Scientist: The target is a YolD-like family protein from Bacillales: MLDENQTEEFDLRIAYATEYNHAVKLTVWDEGFTHDITGCVHYVDPITHELRIEIQPGEYERVAFDGVVGVNVLN

The starting antibody Fv, numbered sequentially along its heavy (H:) and light (L:) chains, is: VH: QVQLVQSGAEVKKPGASVKVSCKASGYTSTREITHWVRQAPGQGLEWMGWILGSGVFKNYAQKVQGRVTMTADTSTSTAYMDLRSLRSDDTAVYYCARLDPPDYTEVWGQGTTVTVSS VL: DIVMTQTPLSLSVTPGQPASISCKSSQSLLLGEDYSLLYWYLQKPGQPPQLLIYEVSNLESGVPDRFSGSGSGTDFTLKISRVEAEDVGIYYCMQDLEKQPTFGQGTKVEIK

Backbone model:
């Protein structure tokens, strides 16, 4: 599990990518497995506690904050 | 069993600033999101913005962008909303809230009345 | 900004009778093809708002099943099958599609 320092660093990377419109590659943990989601952060949803990632135009993935275990900002 | 307790009512003159506090009882986290919503007398609800407990994510409503600053202090479990350059149409009850629909635990503060008058 | 328009703005209902509130958005609230990000709140007299329904039709925990929500795209409806005294207050729809949430202007529900 991530500690609060790792979580904060990932949040800072997401915030940076969102501000400068860079794509991100998120490593997402779900029920003992991980997979990657790549796209642009469309919305940081404060109601559902999710990231909404636009993976293709008009196509979105909803990623829970707590499911994010890795963040890479892409150029 | 989380409760949000807000600071007391304030009376201000146009051009002044107000800082409303919102203290969470018995729980603290950098992952908590605090929302600020206001309601002018006889009017509906207006979203002001939100902030993550760590302060990393925040967003302000366009109508108040440039006049509002939201902060959070996890060591005291307290969130703040500072609204500057007050105008008479800023007269409202200001609520803080933690909205968590997936876990169904939604908590609102009691509200803080801010009156702006000459 | 997404504008949310409610009708009626005021509703007076005999206890035990149904009530229906309309909410229209200035643009579709559909995310992709799957989700409409529309929420309903109730503000009872002297209380802060409380969530009733999330994502169009899902009842928040503790909300009686006499409440229901429906709609899609830009047109949404809240229904109360049998209005009770505890249901009085102001009902708001809210969108959470992008940028920031926005509320409708509210519908005041009163008992005759």
């Amino acid at each position: 599990m991530l500690d609060e320092n790792q979580t904060e660093e990932f949040d800072l990377r997401i915030a940076y990518a969102t501000e400068y419109n860079h794509a991100v590659k998120l490593t997402v943990w779900d029920e003992g497995f991980t997979h990657d989601i790549t796209g642009c952060v469309h919305y940081v949803d404060p109601i559902t506690h999710e990231l909404r990632i636009e993976i293709q135009p008009g196509e979105y993935e909803r990623v829970a904050f707590d499911g994010v275990v890795g963040v890479n900002v892409l150029n | 069993q989380v409760q949000l307790v807000q600071s007391g009512a304030e009376v201000k003159k146009p051009g002044a600033s107000v800082k409303v506090s919102c203290k969470a009882s018995g729980y603290t986290s950098t992952r908590e999101i605090t929302h600020w919503v206001r309601q002018a007398p006889g009017q509906g609800l207006e979203w002001m913005g939100w902030i993550l407990g760590s302060g990393v994510f925040k967003n302000y409503a366009q109508k108040v962008q440039g006049r509002v600053t939201m902060t959070a202090d996890t060591s005291t479990s307290t969130a703040y909303m500072d609204l500057r350059s007050l105008r008479s149409d800023d007269t409202a009850v200001y609520y803080c809230a933690r909205l968590d629909p997936p876990d169904y635990t939604e908590v609102w503060g009691q509200g803080t009345t801010v009156t702006v008058s000459s | 900004d997404i504008v949310m328009t409610q009708t009626p703005l005021s509703l007076s209902v005999t206890p035990g009778q149904p009530a229906s509130i309309s909410c229209k958005s200035s643009q579709s609230l559909l995310l992709g093809e799957d989700y409409s990000l529309l929420y309903w709140y109730l503000q009872k007299p002297g209380q802060p708002p409380q969530l009733l329904i999330y994502e169009v039709s899902n009842l928040e925990s503790g909300v009686p099943d006499r409440f229901s929500g429906s709609g899609s795209g830009t047109d949404f409806t809240l229904k109360i099958s049998r209005v009770e005294a505890e249901d009085v207050g102001i009902y708001y729809c809210m969108q959470d599609l992008e940028k920031q949430p926005t509320f409708g202007q509210g519908t005041k529900v009163e008992i005759k």

Colleague: Every structure and effect on binding we discuss is a computed prediction rather than a measurement.

Scientist: What does H:Val56Tyr/L:Leu97Gln do? The valine touches target Asp11 and Leu12, and the leucine's backbone hydrogen-bonds to target Arg52.

Colleague: It is predicted to be tolerated, without benefit, so the starting design remains our template. The tyrosine additionally reaches target Glu8, and the glutamine keeps the backbone bond. Target Arg52 loses its contact with L:Leu37 and its salt bridge with L:Asp96.

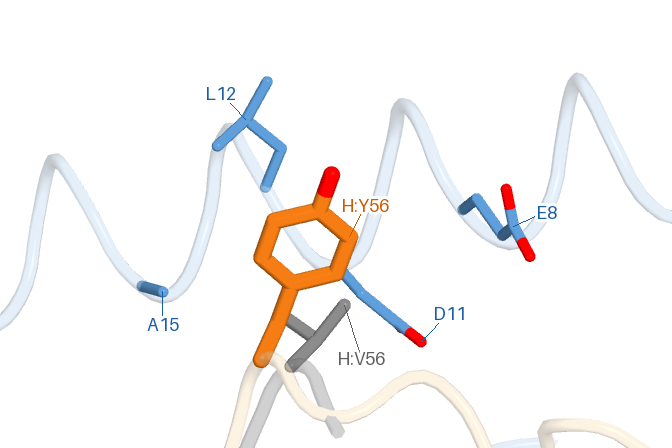
H:Val56Tyr near target Glu8, Asp11 and Leu12, with the old side chain gray, the new one orange and target residues blue. Here and below, any dashes link polar atoms that lie close in one sampled model; the text follows the consensus of the predictions, so the two can differ.

Scientist: And L:Tyr35His/L:Leu97Val? That changes the same leucine, plus a tyrosine resting against target Arg62.

Colleague: It ranks level with the template, which stays. The histidine only grazes Arg62, and Arg52 loses the same interactions as before. Valine preserves the hydrogen bond, presumably because a backbone bond needs no particular side chain.

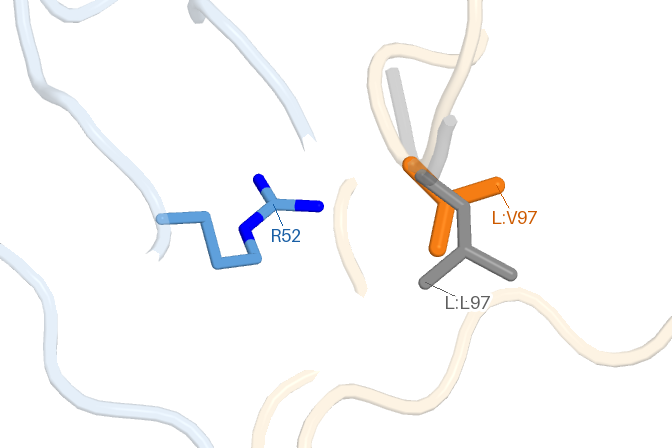
L:Leu97Val beside target Arg52.

Scientist: What about H:Val56Ala/L:Asp96Gly? The valine meets target Asp11 and Leu12. The aspartate touches target Tyr43 and Ile47, hydrogen-bonds to Tyr43, and holds Arg52 by a salt bridge and a backbone bond, though it lies near the like-charged target Asp45.

Colleague: This variant ranks lower. Alanine keeps the valine's contacts, while glycine retains only the backbone bond. Losing the aspartate's interactions probably outweighs any relief of repulsion, although the changes aren't separated.

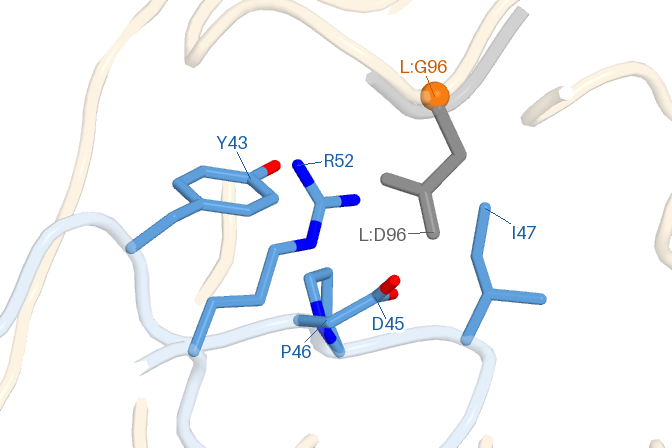
L:Asp96Gly among target Tyr43, Asp45, Ile47 and Arg52.

Scientist: How does H:Val56Pro/L:Lys99Glu fare? That valine lies against the target helix carrying Asp11 and Leu12, and the lysine just brushes target Tyr43.

Colleague: The pair is predicted to be damaging. Proline keeps Leu12 but loses Asp11, and the glutamate stays peripheral. Proline may constrain the loop unfavorably, or the charge reversal may suit this acidic target poorly.

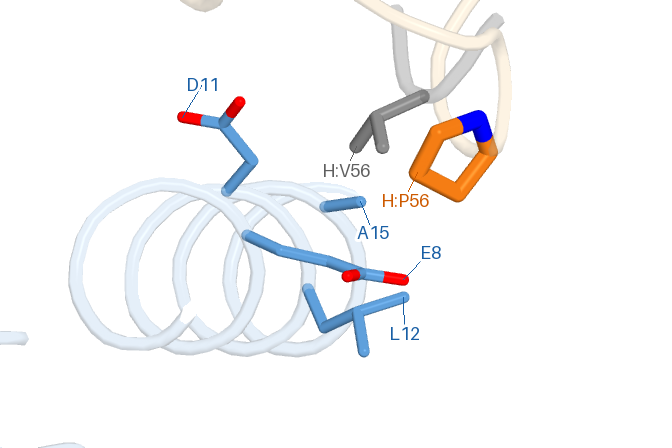
H:Val56Pro near target Asp11 and Leu12.

Scientist: Take L:Asp96Val/L:Glu98Ile. The aspartate engages target Tyr43, Ile47 and Arg52, while the glutamate skims target His42, Tyr43 and Arg52.

Colleague: It ranks below the template. Both new residues make only faint contact, and L:Pro101 comes away from Ile47. Valine's side chain cannot replace the aspartate's polar bonds, which is a plausible cause.

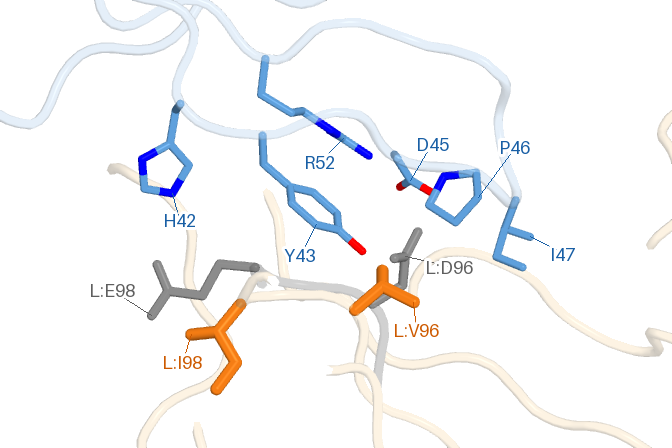
L:Asp96Val/L:Glu98Ile with target His42, Tyr43, Ile47 and Arg52.

Scientist: In CDR-H3, what happens with H:Leu99Asp/H:Asp100Asn? The leucine touches target Ile47, and the aspartate hardly reaches target His49.

Colleague: The ranking is essentially unchanged, and the template stays. The new aspartate only grazes His49, and the asparagine has no stable partner. H:Arg31 gains contacts with target Asp11 and Val68, so either those compensate or the leucine contributes little.

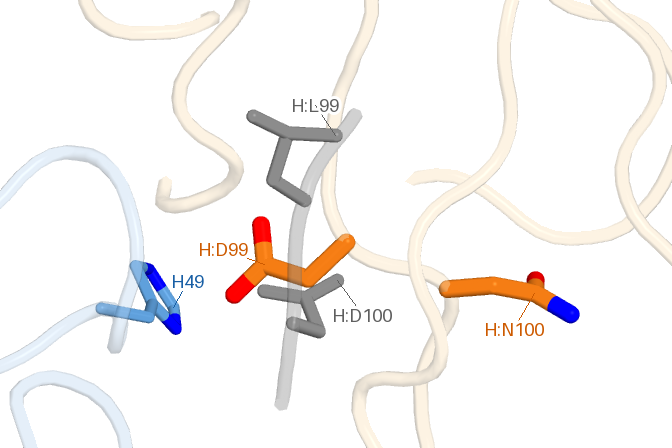
H:Leu99Asp/H:Asp100Asn near target His49, with the old binder laid onto the new pose.

Scientist: And L:Leu31Asp/L:Pro101Phe? The leucine lies against target Arg52, Tyr60 and Arg62, and the proline against target Ile47.

Colleague: Together they are predicted to be tolerated, but aren't carried forward. The new aspartate forms a salt bridge with Arg52, while L:Asp96 loses its bonds to that residue. Phenylalanine covers target Pro46 and Ile47. It looks like an even trade.

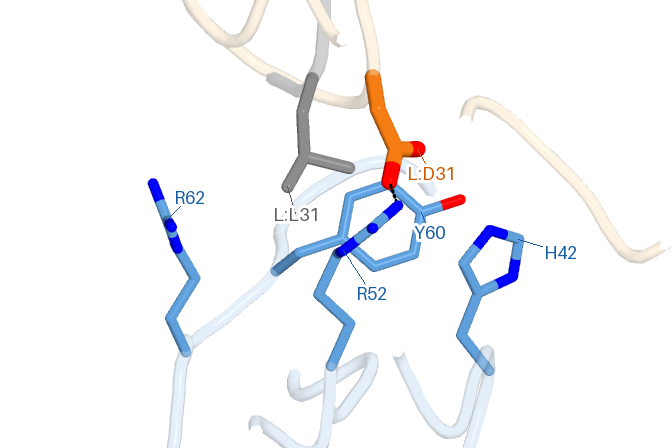
L:Leu31Asp among target His42, Arg52, Tyr60 and Arg62.

Scientist: Consider H:Arg31Lys/L:Asp96Leu. The arginine touches target Thr7 and Phe65 and pairs with Asp11, and the aspartate bonds to target Tyr43 and Arg52.

Colleague: That ranks far lower. Lysine keeps the packing and adds backbone-mediated bonds, but lacks the Asp11 salt bridge. Leucine loses the Tyr43 hydrogen bond and Arg52 salt bridge, while L:Met94 and L:Pro101 leave target Ile47. Disturbing both chains' contacts at once may explain the large drop.

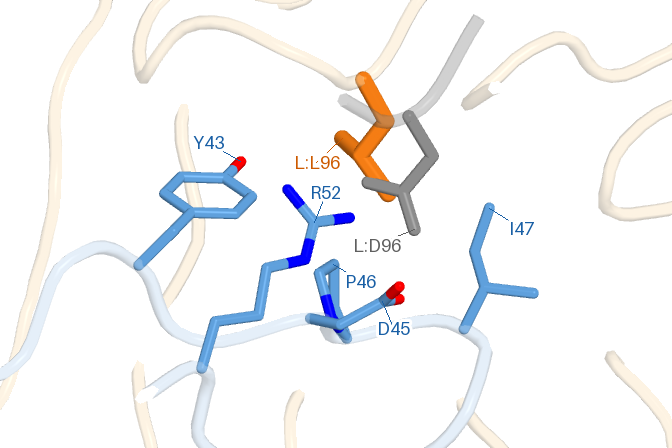
L:Asp96Leu with target Tyr43, Pro46, Ile47 and Arg52.

Scientist: What of H:Phe57Asn/L:Asp96Tyr? Besides that aspartate between target Tyr43 and Arg52, it replaces a phenylalanine spanning target Asp11, Ile14, Ala15 and Val44.

Colleague: The predicted effect is damaging. Asparagine reaches only Ala15. Tyrosine meets target Pro46, but of the aspartate's interactions it keeps just the backbone bond. Either the lost nonpolar cover or the lost polar bonds could be responsible.

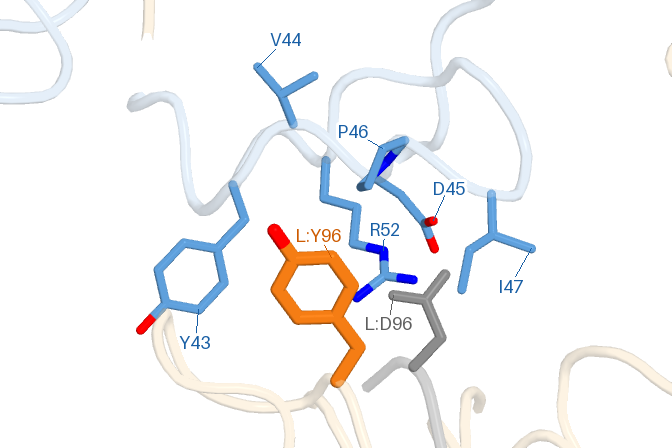
L:Asp96Tyr near target Tyr43, Pro46 and Arg52.

Scientist: And H:Phe57Lys/L:Pro101Trp, replacing the ring over target Ile14 and Val44 and the proline beside target Ile47?

Colleague: It ranks far below the template. The complex has no reliable predicted arrangement, so contacts can't explain it. A charge against a largely nonpolar patch, or crowding by tryptophan, are only guesses.

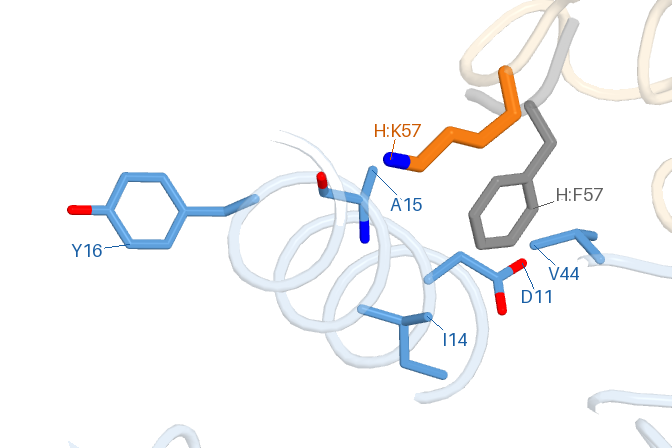
H:Phe57Lys near target Asp11, Ile14, Ala15 and Val44, with the variant laid onto the earlier design's pose.

Scientist: How about L:Leu37Ile/L:Asp96Glu? Both original residues contact target Arg52, and the aspartate also meets Tyr43 and Ile47.

Colleague: This one ranks lower. Isoleucine still touches Arg52, and glutamate keeps the Tyr43 hydrogen bond, but the salt bridge goes and L:Pro101 leaves Ile47. Earlier variants lose that bridge without penalty, so the longer side chain's fit may matter more.

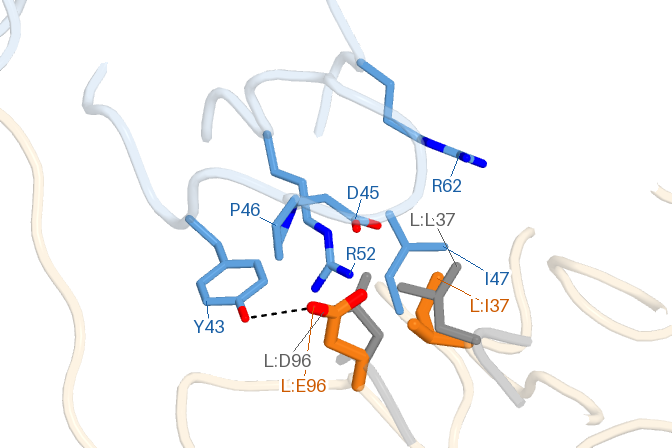
L:Leu37Ile/L:Asp96Glu with target Tyr43, Ile47, Arg52 and Arg62.

Scientist: What does H:Pro102Arg/L:Leu37Tyr do? The proline has no lasting target contact, and the leucine rests against target Arg52.

Colleague: It is predicted to be advantageous and becomes the template. Tyrosine lies against Arg52, L:Leu31 shifts from Arg52 to target His42, and the new arginine finds no steady partner. An aromatic ring may suit Arg52's flat charged group, or added positive charge may complement the acidic target. Neither change is isolated.

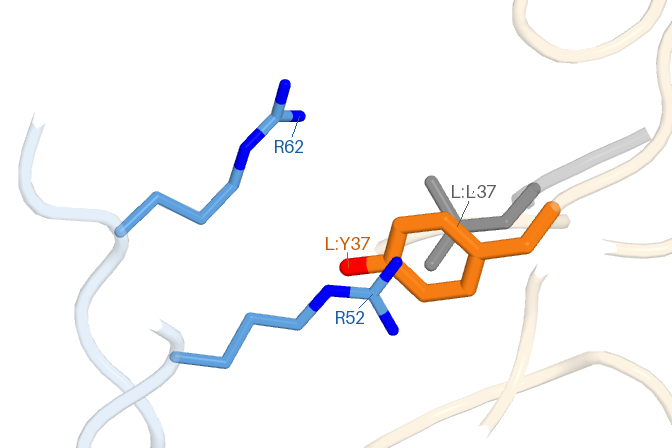
L:Leu37Tyr beside target Arg52 and Arg62.

Scientist: On that template, what about H:Glu32Ser/L:Met94Tyr? The glutamate brushes target His49, and the methionine touches target Ile47.

Colleague: It is predicted to be severely damaging. Both replacements keep those contacts, but L:Pro101 loses target Pro46, and L:Glu55 comes near the like-charged target Glu50. The stiff, bulky tyrosine may shift the interface, though the contacts don't fully explain so large a fall.

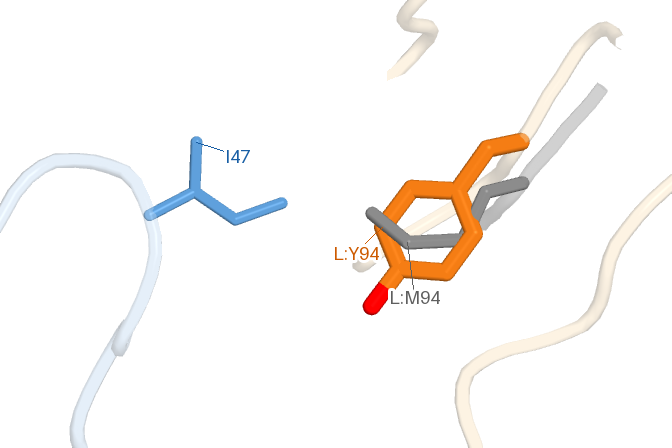
L:Met94Tyr beside target Ile47.

Scientist: And H:Phe57Met/L:Tyr35Met? Here the phenylalanine touches target Ile14, Ala15 and Val44, and the tyrosine touches target Arg62.

Colleague: The variant ranks higher, so both changes enter the template. H:Met57 meets target Asp11, Ile14 and Phe65, while L:Met35 makes no stable contact. H:His35 regains its starting packing and hydrogen bond with target Pro46. A flexible nonpolar side chain may let the heavy chain settle better, though the light-chain change could contribute.

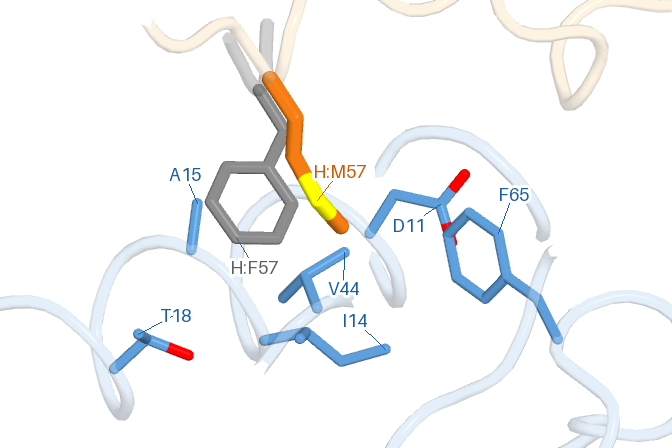
H:Phe57Met among target Asp11, Ile14, Val44 and Phe65.

Scientist: What happens with L:Asp96Ile/L:Pro101Phe? The aspartate still bonds to target Tyr43 and Arg52, and the proline touches target Pro46 and Ile47.

Colleague: It ranks lower than the template. Isoleucine touches target Asp45 and bonds to Tyr43 through its backbone, but loses Arg52. Phenylalanine keeps only Pro46, which H:His35 releases. Since this phenylalanine is tolerated in an earlier pairing, losing the aspartate seems the likelier cause.

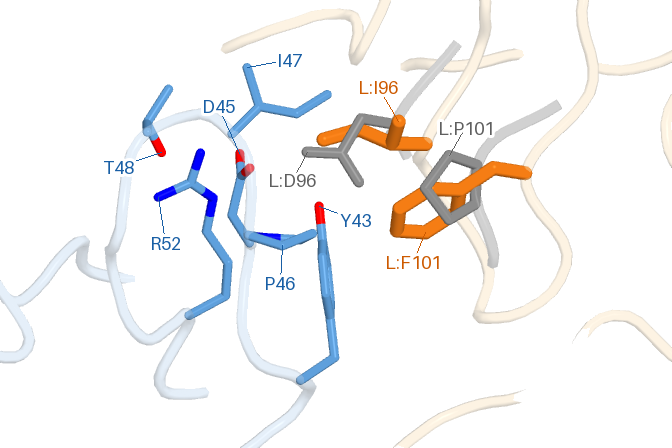
L:Asp96Ile/L:Pro101Phe with target Tyr43, Asp45, Pro46, Ile47 and Arg52.

Scientist: And H:Thr30Ala/H:Gly53Leu? The threonine touches target Glu4, and the glycine has no regular target partner.

Colleague: This pair is predicted to be advantageous and is carried forward. Alanine merely skims target Thr7, the new leucine makes no steady contact, and H:Leu52 loses target Asp11. The contacts don't explain the gain, though altered loop shape might.

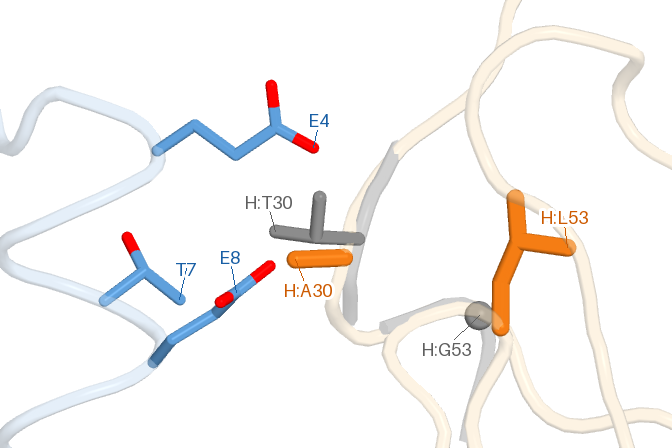
H:Thr30Ala/H:Gly53Leu near target Glu4, Thr7 and Glu8.

Scientist: Which design ranks highest overall?

Colleague: That one, far above the start. It carries H:Thr30Ala/H:Gly53Leu/H:Phe57Met/H:Pro102Arg/L:Tyr35Met/L:Leu37Tyr, and its sequence is: VH: QVQLVQSGAEVKKPGASVKVSCKASGYTSAREITHWVRQAPGQGLEWMGWILLSGVMKNYAQKVQGRVTMTADTSTSTAYMDLRSLRSDDTAVYYCARLDPRDYTEVWGQGTTVTVSS VL: DIVMTQTPLSLSVTPGQPASISCKSSQSLLLGEDMSYLYWYLQKPGQPPQLLIYEVSNLESGVPDRFSGSGSGTDFTLKISRVEAEDVGIYYCMQDLEKQPTFGQGTKVEIK

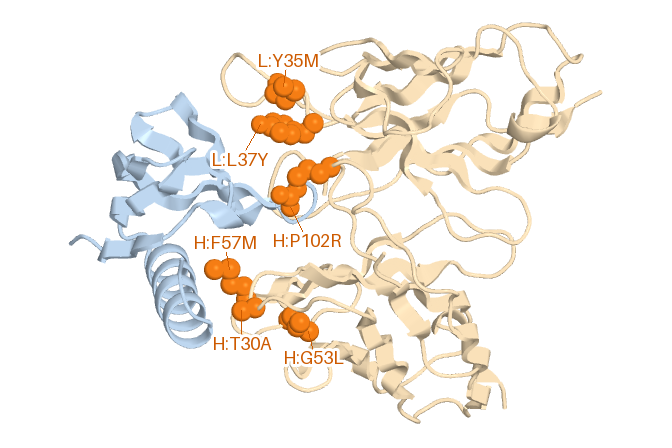
The final complex, with the target pale blue, the binder pale orange and side chains that differ from the start as orange spheres.

Scientist: So what does this target want from a binder?

Colleague: The predictions favor a mostly nonpolar cradle for target Pro46 and Ile47, including H:Ile33, H:Trp50, L:Tyr39, L:Met94 and L:Pro101, with H:His35 bonding to the Pro46 backbone. On one side, H:Arg31 pairs with target Asp11, and a hydrophobic residue such as H:Met57 covers target Ile14, Val44 and Phe65. On the other, L:Tyr37 lies against target Arg52, and the short, acidic L:Asp96 links target Tyr43 and Arg52.

They argue most consistently against replacing that aspartate: every variant doing so ranks lower, even with glutamate, although each carries a second change. With the same caveat, they disfavor polar residues at H:57, lysine at H:31, proline at H:56, tyrosine at L:94 and tryptophan at L:101. They allow more freedom at L:35 and at L:97, which bonds through its backbone.